The target is a bacterial OmpA family protein: MAIKVQGYPGSRVVIDGHTDSVGSKEYNQELSVNRAKAVRDYFLTIENLINFQIEIHGYGESQPIAPNETEEGREKNRRVEIIIVP

The starting nanobody, numbered sequentially along its chain, is: QVQLVESGGGLVQAGGSLTLSCVASGRTFSTYDMGWFRQAPGKEREFVAAIIWNSNLTNYADSVKGRFTISRDDAKNTVYLQMNSLKPEETAVYYCAALSFFGSPFLPKSYDYWGQGTQVTVSS

All structures and binding effects here are computed predictions that would have to be confirmed by experiment.

## Design 1: N54I

Asn54, in the binder's CDR2, only grazes the target's Asn34. What does N54I do?

It brings a large predicted gain and becomes the current lead. Ile54 packs against Asn34, Lys37 and Ala38 on a target helix, probably because a branched hydrocarbon covers alanine's methyl group and lysine's nonpolar stem better than an amide does. Elsewhere, the binder's Trp53 loses contact with Ala38, while the backbone of its Phe102 gains a hydrogen bond to the target's Arg35.

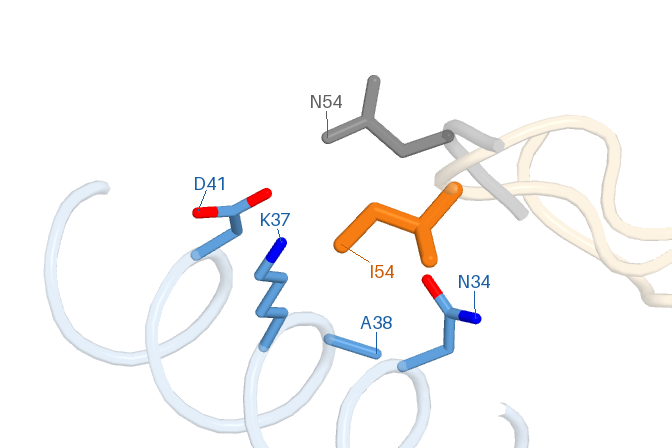
N54I beside Asn34, Lys37, Ala38 and Asp41, with the old side chain gray, the new one orange and target residues blue. Here and below, any dashes link polar atoms that lie close in one sampled model; a bond that most other predictions lack is treated as absent in the text.

## Design 2: L57I

Leu57 in CDR2 rests against the target's helical Tyr27, Glu30 and Leu31. How does its isomer fare in L57I?

The replacement is predicted to diminish binding sharply, and no reliable complex emerges. Isoleucine is just as hydrophobic but branches nearer the backbone, so this patch seems to depend on shape.

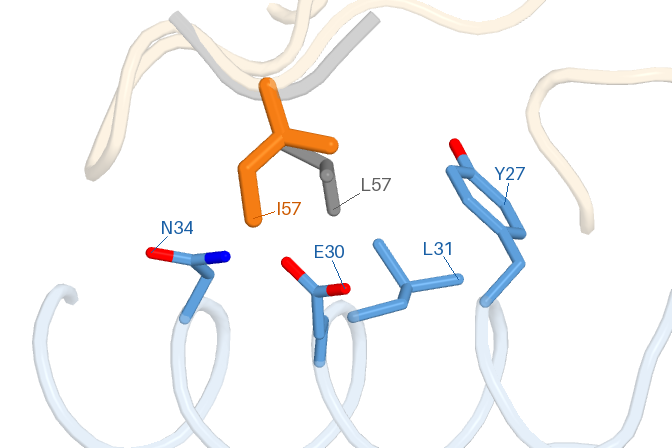
L57I overlaid on the earlier pose, near the target's Tyr27, Glu30, Leu31 and Asn34.

## Design 3: D33P and L57I

Asp33 in CDR1 forms a salt bridge with the target's Arg35, and Leu57 covers Tyr27, Glu30 and Leu31. What happens when D33P accompanies L57I?

This is a far poorer predicted binder than the current lead, with no dependable placement. Proline cannot form the salt bridge, but L57I is enough to cause such a loss, so the cost of D33P is unknown.

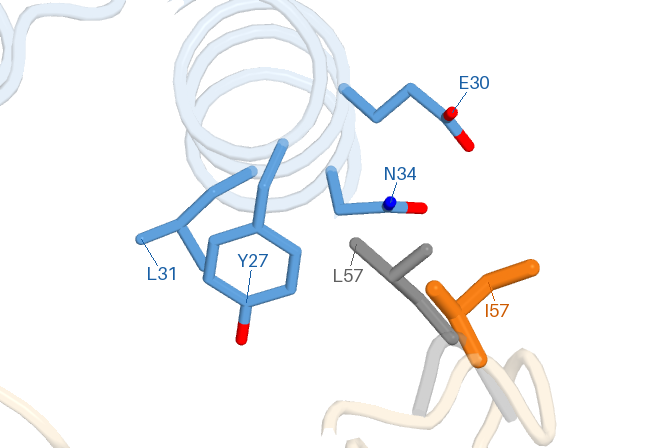
The pair's L57I replacement on the earlier pose, with the target's Tyr27, Glu30, Leu31 and Asn34.

## Design 4: P105N

Pro105 in CDR3 sits against the target's Tyr27 and Leu31. What follows from P105N?

A large loss is predicted, and the binder's position becomes uncertain. Proline offers a nonpolar ring and restrains the loop, and the more flexible, polar asparagine probably gives up both benefits.

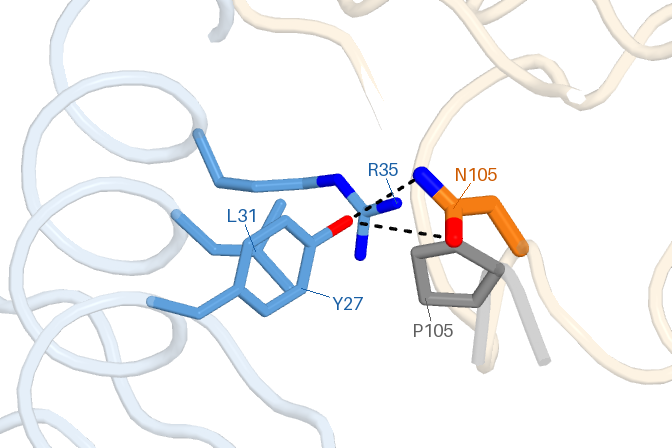
P105N next to the target's Tyr27, Leu31 and Arg35.

## Design 5: L57R

The target patch beneath Leu57 includes acidic Glu30 alongside Tyr27 and Leu31. How does the positive charge of L57R affect it?

L57R is predicted to be very damaging and yields no convincing complex. Arginine could in principle pair with Glu30, but its long, charged side chain likely fits Tyr27 and Leu31 poorly.

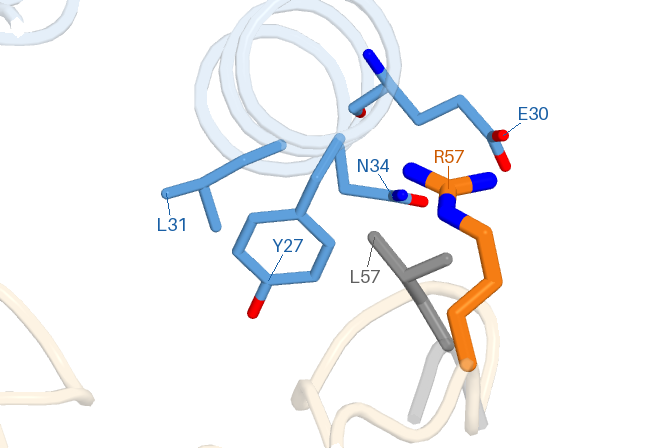
L57R superimposed on the earlier pose, beside the target's Tyr27, Glu30, Leu31 and Asn34.

## Design 6: I54S and S110N

Ile54 covers the target's Asn34, Lys37 and Ala38, while Ser110 in CDR3 just brushes Arg78. What do I54S and S110N do together?

They are predicted to diminish binding greatly, leaving the arrangement unresolved. Lost nonpolar packing at position 54 is a plausible cause, though neither replacement is tried alone.

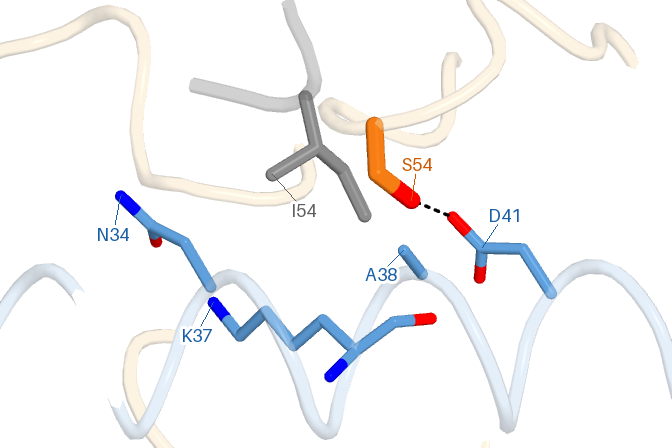
I54S with the target's Asn34, Lys37, Ala38 and Asp41.

## Design 7: D33W and I54L

Asp33 pairs with the target's Arg35, and Ile54 lies on Asn34, Lys37 and Ala38. What is the effect of D33W with I54L?

The result is a much poorer predicted binder with no trustworthy fit. Tryptophan puts bulk in place of a charge partner, and leucine moves the branch point. Either could be responsible.

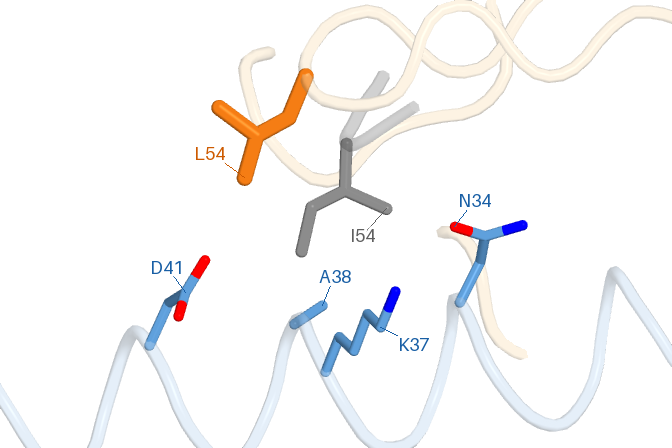
I54L set on the earlier pose, near the target's Asn34, Lys37, Ala38 and Asp41.

## Design 8: S55D

Ser55 in CDR2 makes a hydrogen bond to the target's Asn34. What changes with S55D?

The replacement is predicted to be tolerated, with essentially no change, and is not carried forward. Asp55 forms a salt bridge with the target's Lys37 instead, while the binder's Ile54 backbone picks up a hydrogen bond to Asn34. The new polar contacts appear to make up for the old one and no more.

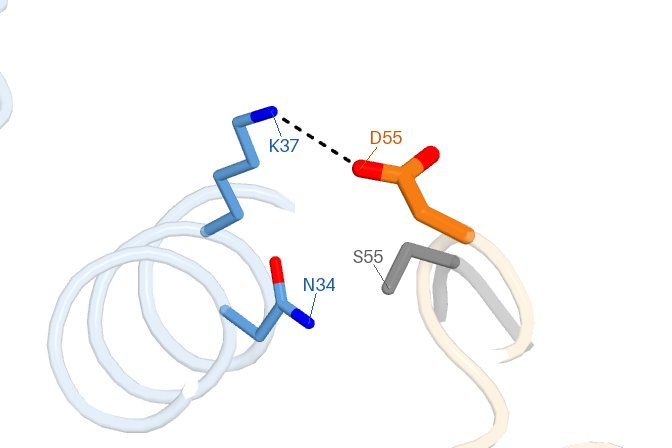
S55D alongside the target's Asn34 and Lys37.

## Design 9: F102L and K109E

In CDR3, Phe102 packs against the target's Arg35, Val39 and Val80, and its backbone hydrogen-bonds to Arg35. Lys109 is in marginal contact with the target's Glu71. How do F102L and K109E fare?

The pair is predicted to boost binding and joins N54I in the current lead. Leu102 lies against Arg35 and the strand residue Arg79, without the backbone bond, while the binder's Phe101 now reaches Val39. Glu109 has no lasting contact with the target. The smaller leucine may let the loop settle more snugly, but the added negative charge could also matter, so neither replacement can claim the gain alone.

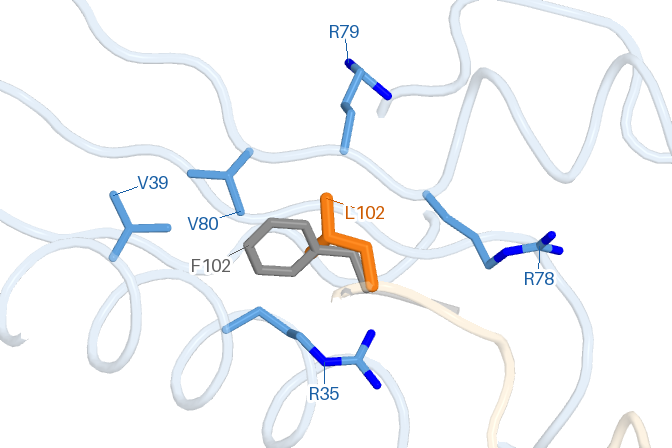
F102L among the target's Arg35, Val39, Arg78, Arg79 and Val80.

## Design 10: S55A

The current lead retains the hydrogen bond from Ser55 to the target's Asn34. What does removing the hydroxyl through S55A do?

It gives a predicted loss, clear but not drastic. Ala55 hardly meets Asn34 and, unlike aspartate, offers no substitute polar contact, which suggests that such a contact is useful here.

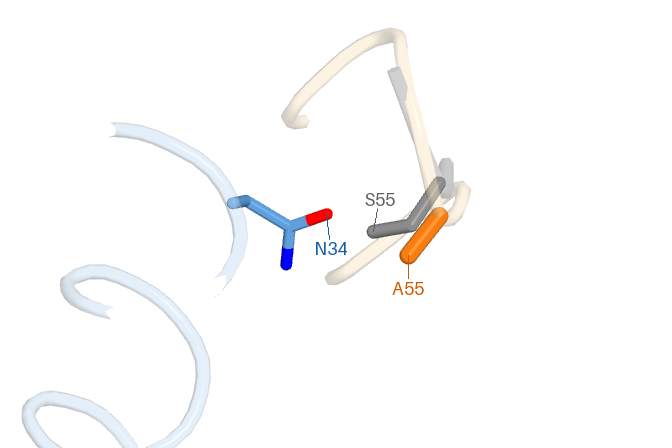
S55A beside the target's Asn34.

## Design 11: D33W and S55L

Asp33 and Ser55 make polar contacts with the target's Arg35 and Asn34, respectively. What comes of D33W plus S55L?

The combination is predicted to be severely damaging, and no clear binding mode remains. Neither new side chain can reproduce the old interaction, a likely explanation, although their separate costs are unknown.

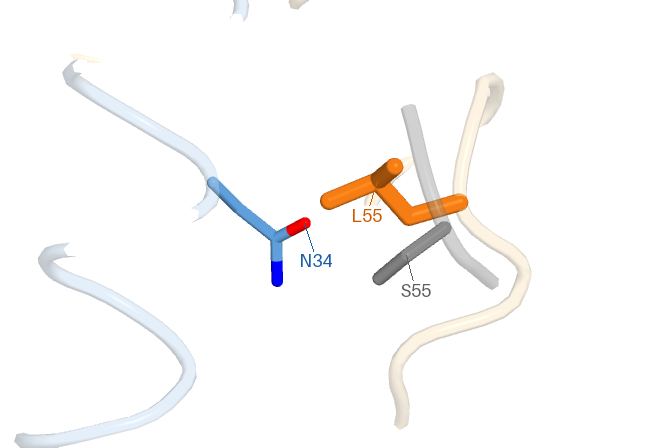
S55L mapped onto the earlier pose, next to the target's Asn34.

## Design 12: S55T and T58S

Ser55 hydrogen-bonds to the target's Asn34, and Thr58 in CDR2 only skims Tyr27. What happens when S55T and T58S exchange these similar side chains?

The predicted loss is large. Yet Thr55 keeps the hydrogen bond and adds packing against Asn34, and Ser58 still skims Tyr27. The contacts do not explain the result or show which replacement causes it.

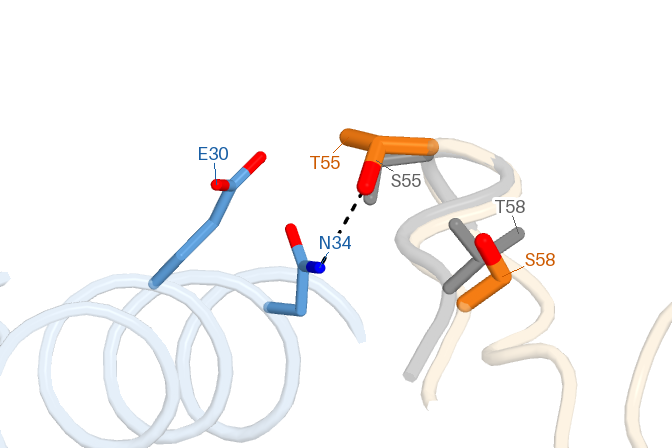
S55T and T58S with the target's Glu30 and Asn34.

## Design 13: I54A and S104A

Ile54 contacts the target's Asn34, Lys37 and Ala38, while Ser104 in CDR3 rests on Arg78 in a target loop. What does trimming both with I54A and S104A do?

It makes a far poorer predicted binder, which cannot be placed reliably. Alanine probably leaves the helix surface uncovered at position 54, though losing the Ser104 hydroxyl may contribute.

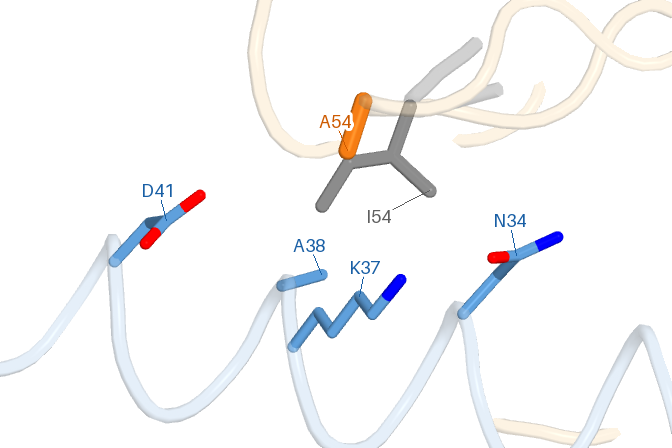
I54A facing the target's Asn34, Lys37, Ala38 and Asp41.

## Design 14: I54H and S104Y

Ile54 again starts on the target's Asn34, Lys37 and Ala38, and Ser104 on Arg78. How do the rings introduced by I54H and S104Y fare?

Together they are predicted to diminish binding steeply, with no credible complex. Histidine is flatter and more polar than isoleucine, and tyrosine may crowd the space near Arg78, but the effects cannot be separated.

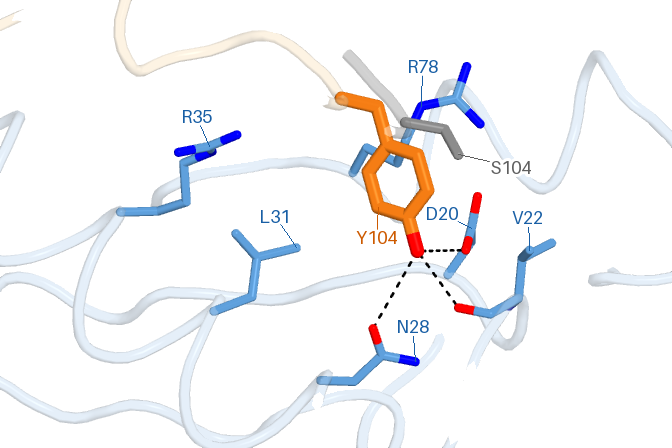
S104Y amid the target's Asp20, Val22, Asn28, Leu31, Arg35 and Arg78.

## Design 15: L57A

Leu57 still spans the target's Tyr27, Glu30 and Leu31. What is the effect of shortening it with L57A?

A large predicted loss follows, and the binding geometry is left in doubt. Alanine is probably too short to cover the patch. Taken with the isoleucine and arginine results, this points to a need for leucine's combination of reach, shape and nonpolar character.

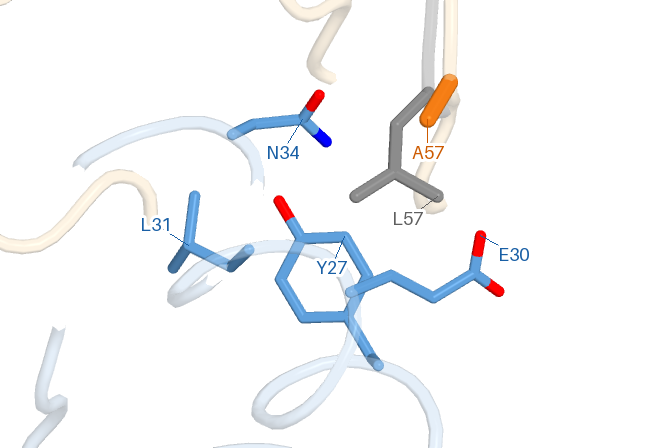
L57A laid over the earlier pose, by the target's Tyr27, Glu30, Leu31 and Asn34.

## Design 16: T58L and G103L

Thr58 lightly touches the target's Tyr27, and the backbone of Gly103 in CDR3 hydrogen-bonds to Arg35. What do T58L and G103L do?

They are predicted to be highly damaging, with no well-defined complex. A side chain at position 103 may crowd Arg35 or distort a turn that suits glycine, though T58L cannot be ruled out.

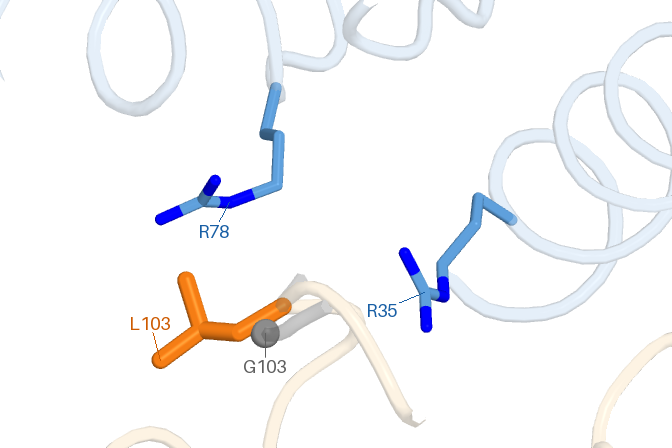
G103L placed on the earlier pose, near the target's Arg35 and Arg78.

## What the predictions favor

Design 9 is the best overall. It carries N54I, F102L and K109E, has a confidently modelled interface and is a far better predicted binder than the starting nanobody.

Its sequence is: QVQLVESGGGLVQAGGSLTLSCVASGRTFSTYDMGWFRQAPGKEREFVAAIIWISNLTNYADSVKGRFTISRDDAKNTVYLQMNSLKPEETAVYYCAALSFLGSPFLPESYDYWGQGTQVTVSS

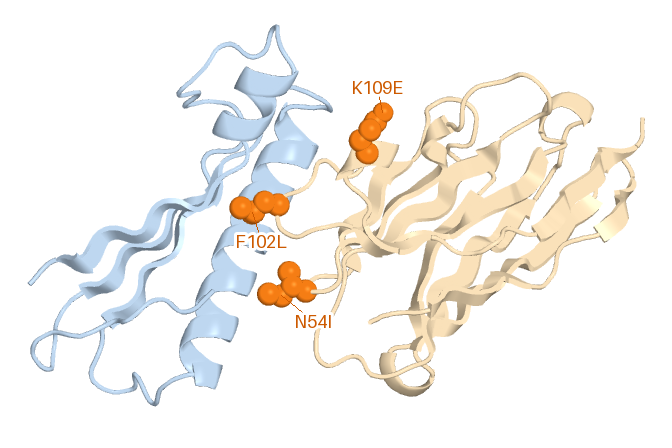
The whole final complex, with the target pale blue, the binder pale orange and the side chains that differ from the start as orange spheres.

The predictions favor closely fitted nonpolar side chains along the target's helical face. Single replacements give the firmest evidence: Ile54 over Asn34, Lys37 and Ala38, Leu57 over Tyr27, Glu30 and Leu31, and Pro105 against Tyr27 and Leu31. Binder residues Ile52, Asn59 and Phe106 add to this packing. Nearby, Phe101 covers the target's Val39 and Leu102 meets Arg35 and Arg79, an arrangement favored in combination with Glu109.

Binder position 55 appears to suit a small polar residue, either serine reaching Asn34 or aspartate reaching Lys37. The modelled interface also supports keeping acidic Asp33 and compact Gly103 facing the target's Arg35, and small Ser104 against Arg78, although these positions are only changed in pairs.

The predictions argue against reshaping, shortening or charging Leu57, putting asparagine in place of Pro105, or stripping the polar group from position 55. Even replacements that look conservative, such as L57I or S55T with T58S, can bring a large predicted loss against this target.